An antibody Fv against a YdhG-like domain-containing protein

We start with an antibody Fv that sits across helices and loops of its target, a YdhG-like domain-containing protein from Bacteroidota.

The target sequence: MDNRINNEVSENMDRLDLPLRNEIQNLRYIILNANENLEENMKWNAPNYHIKDADRITMKLYPPNQIQIIFHRGAKTQAQPEEKLLANDFGLLDWKSNDRAVLTLKDINDIELNKGKITSLVQSWLAATT

The starting design: VH: EVQLVESGGGLVQPGGSLRLSCAASGYTLRGYLMHWVRQAPGKGLEWVARVNTDTGKASYNQKFKGRFTLSVDNSKNTAYLQMNSLRAEDTAVYYCARSGLAWWGQGTLVTVSS VL: DIQMTQSPSSLSASVGDRVTITCRSSQSLKDSQGIDLLHWYQQKPGKAPKLLIYTASFLQSGVPSRFSGSGSGTDFTLTISSLQPEDFATYFCSQSLQLPRTFGQGTKVEIK

The two are predicted to dock like this:
Amino acid sequence: MDNRINNEVSENMDRLDLPLRNEIQNLRYIILNANENLEENMKWNAPNYHIKDADRITMKLYPPNQIQIIFHRGAKTQAQPEEKLLANDFGLLDWKSNDRAVLTLKDINDIELNKGKITSLVQSWLAATT
Amino acid sequence: EVQLVESGGGLVQPGGSLRLSCAASGYTLRGYLMHWVRQAPGKGLEWVARVNTDTGKASYNQKFKGRFTLSVDNSKNTAYLQMNSLRAEDTAVYYCARSGLAWWGQGTLVTVSS
Amino acid sequence: DIQMTQSPSSLSASVGDRVTITCRSSQSLKDSQGIDLLHWYQQKPGKAPKLLIYTASFLQSGVPSRFSGSGSGTDFTLTISSLQPEDFATYFCSQSLQLPRTFGQGTKVEIK
């Protein structure tokens, strides 16, 4: 797991030195640990997670008082699914379309309380999209 | 409750050394950046150094030209600032602060005087 | 190093007054995403600084809404909309765009 932490992402998070840096760091590990085939890079000026070169999960760090995890199917437009790609989102996701949803986390307590659910959402998203 | 407690300050002669401690409680130090910032009496704030508590990688204000060294002991939940070749101009309150300078300790006074 | 200049160096005000403090940097504080890496701190005598506002305009958790930040690039303002007794303190701006992090010289807000 530790060898999949991307050095460029780490250097960018240290350079930014945001008040929520520890929350960002925790989410990086939670996302990577959810699936052994996920890889991390910088894309769209944020931590990005892809599998077999398909972008699937990206953090949004602005505004800097929260962290959002964007579940998506990449930049290329695809035919919309007839229904939301996840049947169970634990009530945590803000759906922007049937193939795009946003999880918002405000602090370390949000992350710790929901660690299992965040892991499940990542796993389910990857299963539904790869 | 998150707390950062600095210690190890005191009176030292010019050319002397001190090691400051920053003990964290209410959270685990590993995974944060830790900073040292100082303030001379009646003066403004001056950034000293930063350490990544996972990797041990430190960055320093070049003004201090290698006289100061940061380290971390995660088993003691504590960061350290080793200060060598101290000068009168180093007299200040030294604060530790974590990532984003969002949480600060209460400081420890270092006085460098003959 | 990025120089940070605050104005005024001190001011006297009464409870209820609107107070503004300005901060100017020697270069733009925008990062590659256009985020202004400018922060405001409050310090009371004998105490550590306390983060008030980060990235120009975002309030730190627990900070009263009477504090606000504005500005962009090189020119920034901290505003206290209705000064309270606990707000008499020294205020610092700071940049985090590059190391070393640097601070303004401070603005002391005193009771009139």
């Amino acid at each position: 797991m530790d060898n999949r932490i991307n050095n460029e992402v780490s250097e960018n998070m240290d350079r930014l030195d945001l008040p929520l840096r520890n929350e960002i760091q925790n989410l990086r590990y939670i996302i990577l640990n959810a699936n052994e085939n996920l890889e991390e890079n910088m894309k769209w000026n944020a931590p990005n997670y892809h599998i077999k070169d398909a972008d699937r999960i990206t953090m949004k760090l602005y505004p800097p008082n929260q962290i959002q995890i964007i579940f998506h199917r990449g930049a290329k437009t695809q035919a919309q699914p007839e229904e939301k790609l996840l049947a169970n989102d634990f009530g945590l996701l803000d759906w922007k379309s049937n193939d795009r949803a946003v999880l918002t986390l405000k602090d370390i307590n949000d992350i710790e309380l929901n660690k299992g659910k965040i892991t499940s959402l990542v796993q389910s998203w990857l299963a539904a999209t790869t | 409750e998150v707390q950062l407690v600095e210690s190890g300050g005191g009176l030292v002669q010019p050319g002397g050394s001190l090691r400051l401690s920053c003990a964290a409680s209410g959270y685990t130090l590993r995974g944060y950046l830790m900073h040292w910032v100082r303030q001379a009496p009646g003066k403004g704030l001056e950034w000293v150094a930063r350490v990544n508590t996972d990797t041990g990688k430190a960055s320093y204000n070049q003004k201090f030209k290698g006289r100061f060294t940061l380290s971390v002991d995660n088993s003691k939940n504590t960061a350290y600032l080793q200060m060598n070749s101290l000068r009168a101009e180093d007299t200040a309150v030294y604060y530790c602060a974590r990532s984003g300078l969002a949480w600060w300790g209460q400081g420890t006074l270092v006085t460098v005087s003959s | 190093d990025i120089q940070m200049t605050q104005s005024p160096s001190s001011l006297s005000a009464s409870v209820g007054d609107r107070v503004t403090i300005t901060c100017r940097s020697s270069q733009s504080l925008k990062d590659s995403q256009g985020i202004d890496l400018l922060h405001w701190y409050q310090q009371k005598p004998g105490k550590a600084p306390k983060l008030l506002i980060y990235t120009a305009s975002f309030l730190q958790s627990g900070v009263p809404s009477r504090f606000s930040g504005s500005g962009s690039g090189t020119d920034f303002t901290l505003t206290i909309s209705s000064l309270q007794p606990e707000d008499f303190a020294t205020y610092f701006c700071s940049q985090s765009l590059q190391l070393p992090r640097t601070f303004g010289q401070g603005t002391k807000v005193e009771i009139k």

Every structure and binding effect here is a model prediction, and experiments might show otherwise. Antibody residues are marked HC or LC, for heavy or light chain, and unmarked residues are the target's. Numbering runs sequentially along each chain, not by an antibody scheme.

The HC loops gather around Asp14, Asp17, Arg21 and Asn22, and LC Arg101 reaches in to form a salt bridge with Asp17. Elsewhere the LC meets Pro19, Asn45 and the loop from Tyr62 to Asn65. We compare each candidate with the parent, the best design so far.

Candidate 1. We begin with HC Asn52Tyr in CDR-H2, where asparagine hydrogen-bonds to Asp14. Predicted binding shows about no change from the parent. Tyrosine gives up that bond and packs against Asp14 and Arg21. HC Asp54 gains a salt bridge to Arg21, while HC Leu33 and HC Arg50 lose touch with Asp14. Gains and losses seem to cancel, and the parent stays.

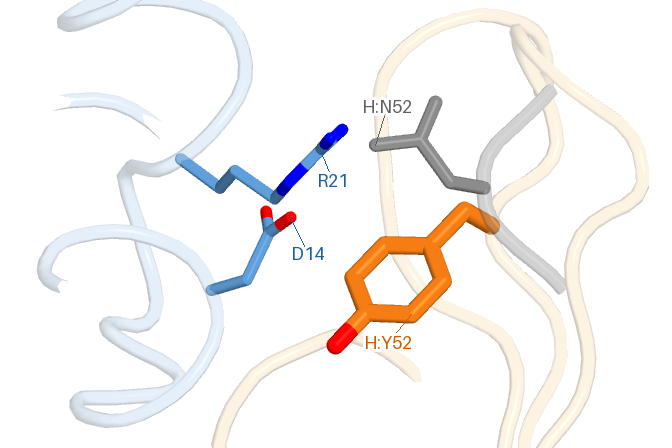
HC Asn52Tyr beside Asp14 and Arg21, with the old side chain gray, the new one orange and target residues blue. Each close-up shows one of several predicted models, with close polar atoms joined by dashes; some don't hold up in repeat predictions, and the text doesn't count them.

Candidate 2. LC Arg101Lys changes the CDR-L3 residue that pairs with Asp17. The model suggests that affinity stays about where it was. Lysine makes the same salt bridge, so positive charge probably matters more than which side chain supplies it. We keep arginine.

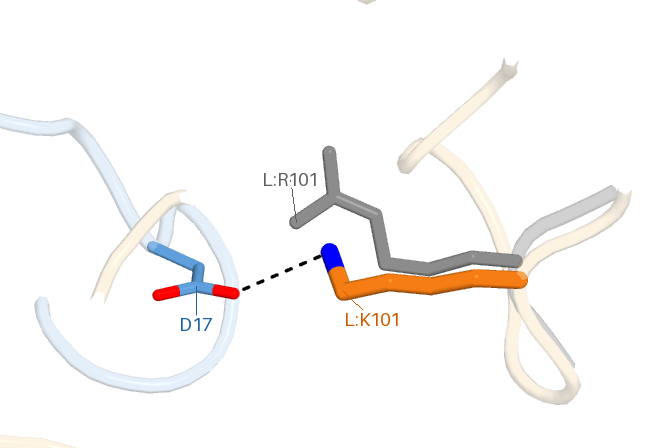
LC Arg101Lys beside Asp17.

Candidate 3. Here we combine HC Tyr32Ile, HC Gly100Asp and LC Gln33Ile. The tyrosine hydrogen-bonds to Asn22, the glycine's backbone to Asp17, and the glutamine to the backbone of Asn45. Together the mutations greatly weaken predicted affinity, and we drop them. The model finds no reliable placement for the antibody. Isoleucine side chains cannot hydrogen-bond, and a new carboxylate might repel Asp17, but we cannot separate these effects.

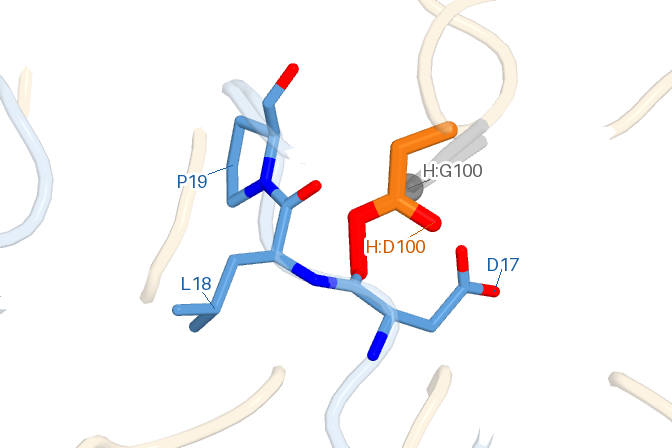
HC Gly100Asp with Asp17, Leu18 and Pro19.

Candidate 4. In CDR-L1 we have LC Gln33Asn, LC Asp36Asn and LC Leu37Phe. Of the old residues, only the glutamine holds a steady contact, with Asn45. The prediction is an improvement on the parent, so all three mutations go forward. LC Asn33 hydrogen-bonds to Asn45 and packs against it, LC Asn36 stays out of contact, and LC Phe37 now reaches Leu16. A larger ring meeting a hydrophobic side chain is a plausible gain, as is shedding negative charge against an acidic site, but neither is tested alone.

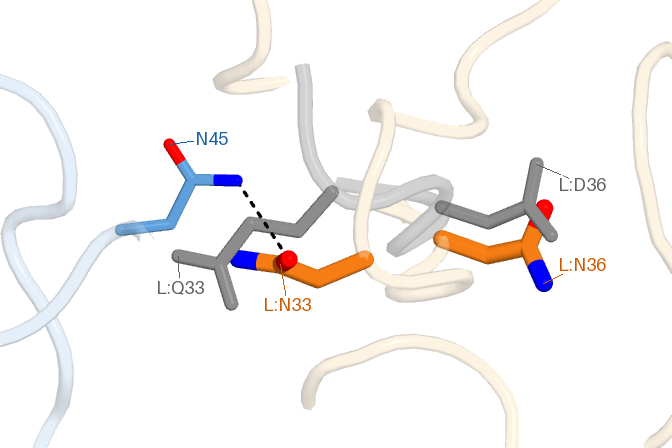
LC Gln33Asn and LC Asp36Asn, shown with Asn45.

Candidate 5. Next come HC Ser99Asn, LC Tyr54Phe and LC Thr55Val. The serine lies against Arg21, the framework tyrosine against Pro19, Pro64 and Asn65, and the threonine against Pro64. The model puts affinity about level with the parent, which we keep. Each replacement preserves its packing, suggesting that the lost hydroxyls are dispensable, at least in this combination.

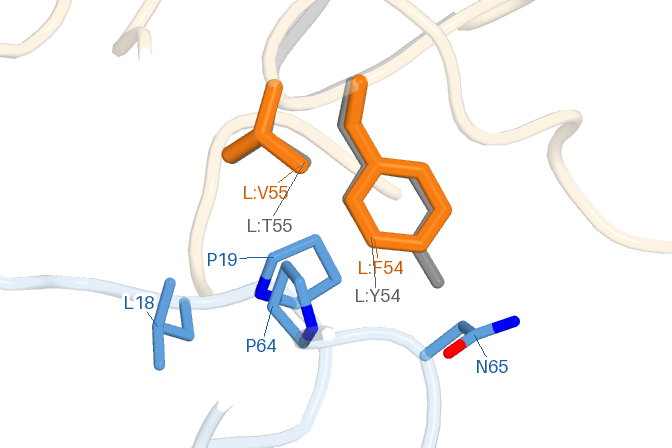
LC Tyr54Phe and LC Thr55Val with Leu18, Pro19, Pro64 and Asn65.

Candidate 6. LC Phe58Tyr adds a hydroxyl to a CDR-L2 ring resting on Pro63, Pro64 and Asn65. This leaves predicted affinity essentially as is, and the parent stands. Tyrosine covers the same residues. Aromatic faces pack well against proline, so the shared ring probably does the work.

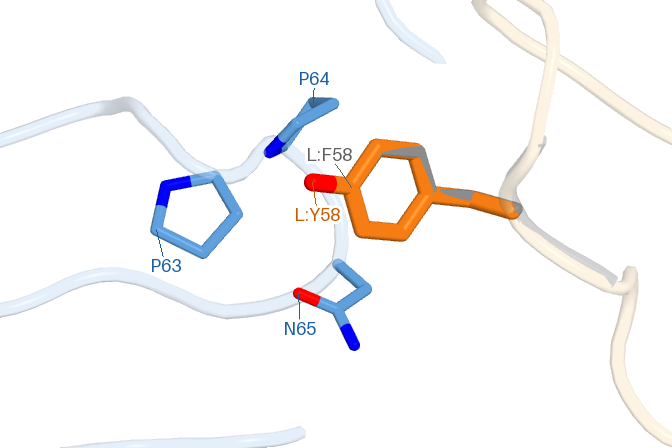
LC Phe58Tyr against Pro63, Pro64 and Asn65.

Candidate 7. HC Gly100Asn puts a side chain on the CDR-H3 residue whose backbone bonds to Asp17. We see no real change in computed binding, and keep glycine. The backbone bond survives, asparagine packs against Asp17, and LC Phe37 reaches Leu18. However, HC Ser99 leaves Arg21 and LC Asn33 loses its bond to Asn45. There seems to be room for a neutral side chain, though no net reward.

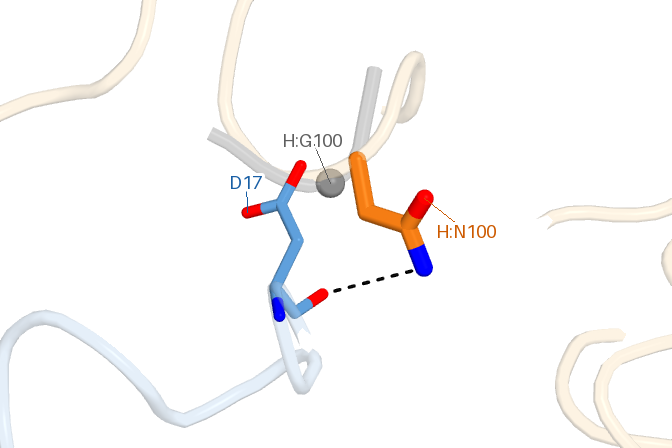
HC Gly100Asn beside Asp17.

Candidate 8. With HC Asn52His we return to the hydrogen-bond partner of Asp14. The model suggests lower affinity than before, so the parent stays. Histidine keeps a bond to Asp14 and packs against it, and LC Asp31 gains a salt bridge to Arg15. HC Leu33 loses its contact with Asp14, but that also happens with tyrosine at no net cost, so the contacts do not explain the decline.

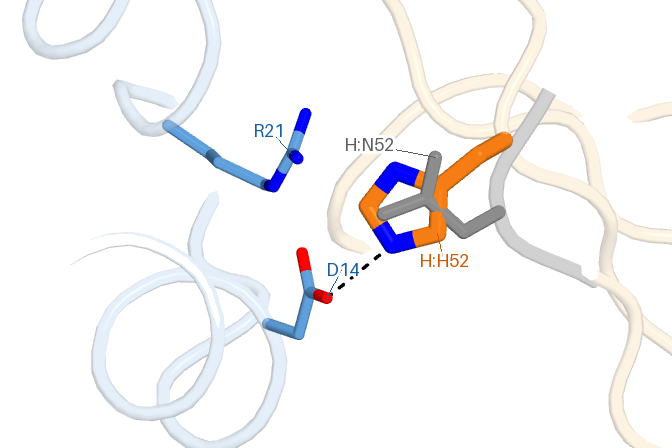
HC Asn52His with Asp14 and Arg21.

Candidate 9. HC His35Phe replaces a CDR-H1 histidine that hydrogen-bonds to Asp17. Predicted affinity holds about steady, and we retain histidine. Phenylalanine only grazes Asp17. LC Phe37 picks up Leu18, while HC Ser99 loses Arg21 and LC Tyr54 loses Pro64. Perhaps Asp17 has enough other partners to spare this bond.

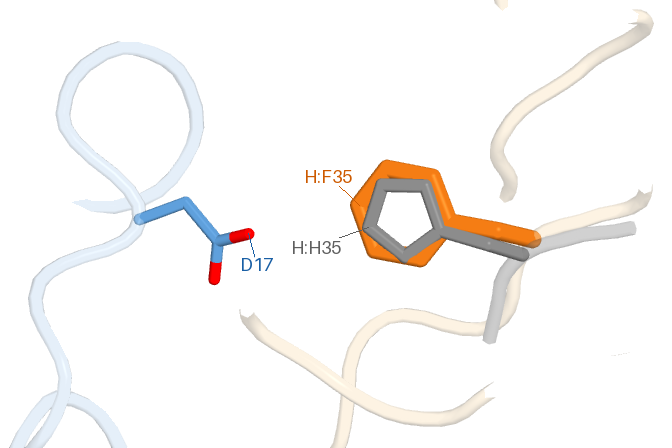
HC His35Phe near Asp17.

Candidate 10. Now take HC Leu33Tyr, HC Arg50Tyr and LC Gly34Tyr. The leucine packs against Asp14, Asp17 and Arg21, the arginine bonds to the backbone of Asp14, and the glycine just brushes Tyr62. The computed result is a regression from the parent, and we discard it. HC Tyr33 keeps the packing and adds a bond to Asp14, but the other tyrosines find no lasting contact, and LC Asn33 loses its bond to Asn45. Removing a positive charge near the aspartates may hurt, although the mutations cannot be judged separately.

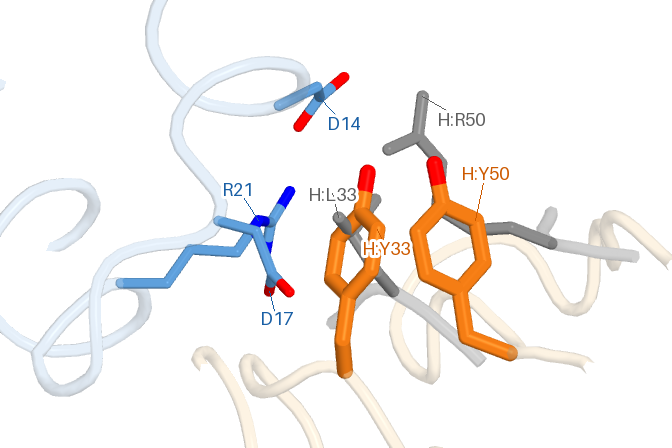
HC Leu33Tyr and HC Arg50Tyr with Asp14, Asp17 and Arg21.

Candidate 11. This one joins HC Leu33Glu, HC Ser99Arg and LC Thr55Ser. The leucine lies among Asp14, Asp17 and Arg21, the serine against Arg21, and the threonine against Pro64. The model suggests far lower affinity, so none goes forward. No dependable binding arrangement emerges. Like charges are a reasonable suspect, with glutamate introduced beside the aspartates and arginine beside Arg21.

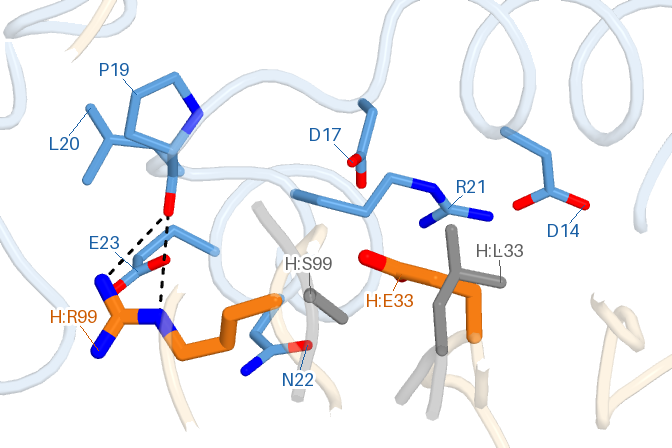
HC Leu33Glu and HC Ser99Arg with target residues including Asp14, Asp17 and Arg21.

Candidate 12. HC Asn52His appears again, with HC Gly100His and LC Gly34Val. The old residues respectively bond to Asp14, bond to Asp17 through the backbone, and skim Tyr62. The set leaves predicted affinity about as is, and the parent remains. The antibody shifts: HC His52 bonds to Asp14, but HC His100 hardly meets Asp17 and LC Val34 only grazes Asn45. HC Arg98 and HC Trp103 now engage Pro19, while HC Arg50 releases Asp14. The new position may offset the cost that HC His52 carries alone.

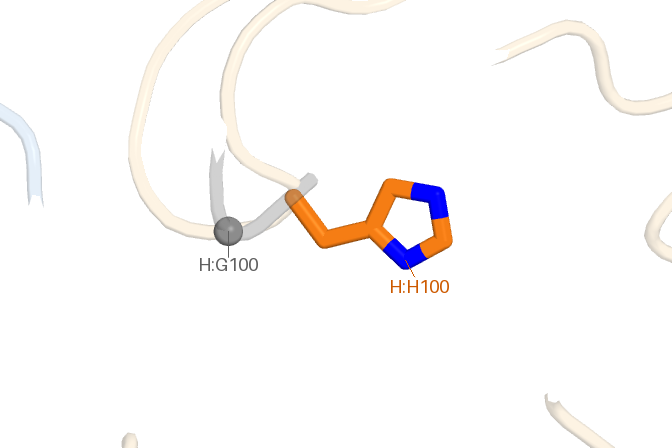
HC Gly100His, with the old binder laid onto the new pose and no target residue near enough to draw.

Candidate 13. HC Met34Ile changes a CDR-H1 residue with no steady target contact. Modelled binding improves on the parent, and we carry the mutation forward. Isoleucine makes no steady contact either, so the interface offers no direct explanation. This position usually points into the antibody core, where a stiffer, branched side chain might support the loop.

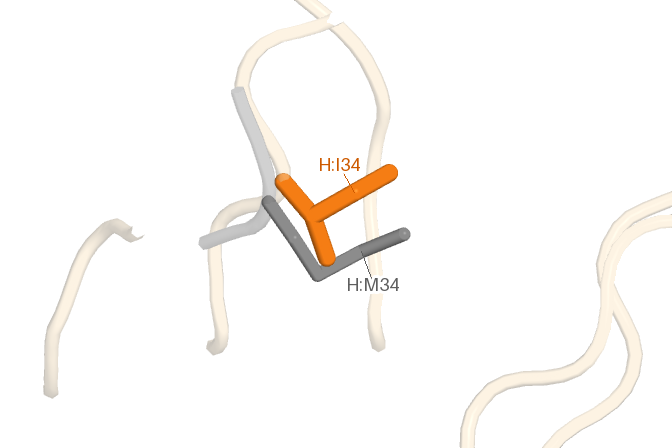
HC Met34Ile, with no target residue near enough to draw.

Candidate 14. HC Leu33Gln changes, on its own, the leucine nestled against Asp14, Asp17 and Arg21. The model suggests that affinity falls, and we keep leucine. Glutamine hydrogen-bonds to Asp17 and the backbone of Asp14, and HC Lys57 gains a salt bridge to Glu11. Yet packing against Asp17 and Arg21 is gone. Polar groups pay to shed water, and these bonds may not repay that cost. Every candidate with a more polar residue here has fared worse, though only this one isolates the position.

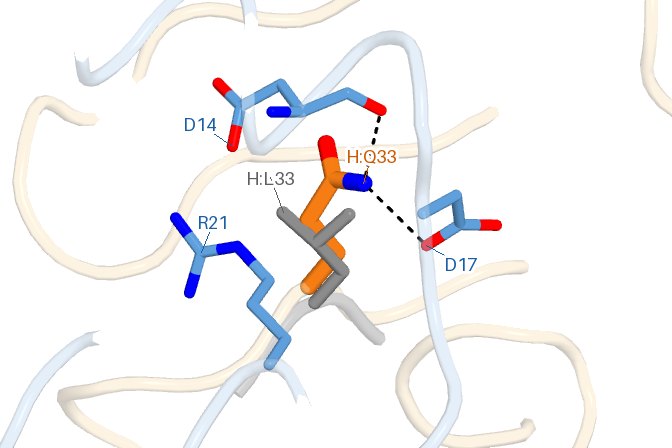
HC Leu33Gln among Asp14, Asp17 and Arg21.

Candidate 15. LC Ile35Lys alters the CDR-L1 residue packed against Tyr62. The prediction is about no change from the parent, which stays. Lysine still lies against Tyr62, plausibly using its hydrocarbon stem. HC Asp54 picks up Arg21 and Gln25, and LC Phe58 loses Asn65, with no evident net benefit.

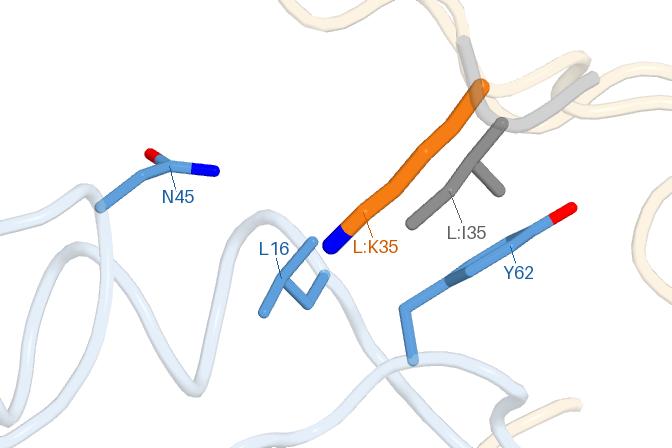
LC Ile35Lys with Leu16, Asn45 and Tyr62.

Candidate 16. LC Tyr54Ile replaces the ring that covers Pro19, Pro64 and Asn65. The model leaves affinity roughly where it was, so tyrosine stays. Isoleucine keeps both prolines, but it and LC Phe58 lose Asn65, while HC Asp54 gains a salt bridge to Arg21. Together with the earlier phenylalanine, this suggests that hydrophobic cover for the prolines is what counts.

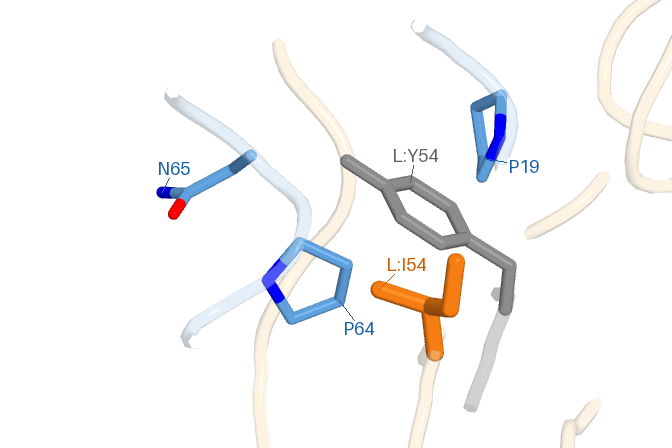
LC Tyr54Ile with Pro19, Pro64 and Asn65.

The best design overall is candidate 13, carrying HC Met34Ile, LC Gln33Asn, LC Asp36Asn and LC Leu37Phe. It is predicted to bind far better than the start, with a confidently modelled interface in which HC Arg50 also forms a salt bridge to Asp17.

The final sequence: VH: EVQLVESGGGLVQPGGSLRLSCAASGYTLRGYLIHWVRQAPGKGLEWVARVNTDTGKASYNQKFKGRFTLSVDNSKNTAYLQMNSLRAEDTAVYYCARSGLAWWGQGTLVTVSS VL: DIQMTQSPSSLSASVGDRVTITCRSSQSLKDSNGINFLHWYQQKPGKAPKLLIYTASFLQSGVPSRFSGSGSGTDFTLTISSLQPEDFATYFCSQSLQLPRTFGQGTKVEIK

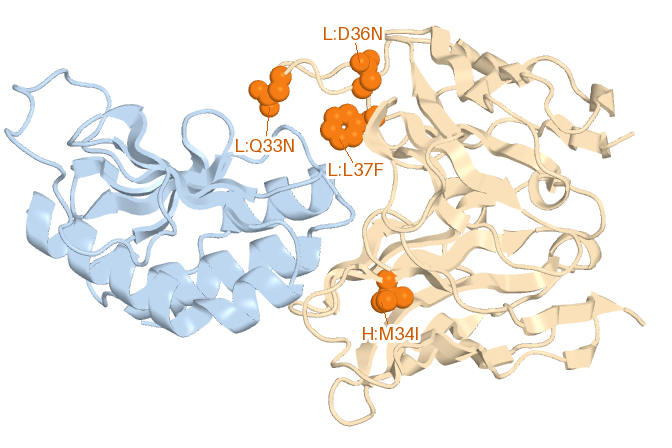
The whole final complex, with the target pale blue, the binder pale orange and side chains that differ from the start as orange spheres.

So what does this target want? Around Asp14 and Asp17, the predictions favor positive partners, with arginine at HC 50 and arginine or lysine at LC 101. They favor nonpolar leucine at HC 33, asparagine over histidine at HC 52, and a backbone bond to Asp17 from glycine or asparagine at HC 100. The best design also keeps HC Tyr32 on Asn22 and has isoleucine at HC 34, behind the interface.

On the LC side, they favor a hydrophobic residue at LC 54 and an aromatic ring at LC 58 over the prolines. They also favor LC Asn33, LC Asn36 and LC Phe37 as a set, which meets Asn45 and Leu16. They argue against trading the packing of HC Leu33 for hydrogen bonds and, on the evidence of combined mutations only, against placing acids beside Asp14 and Asp17 or arginine beside Arg21.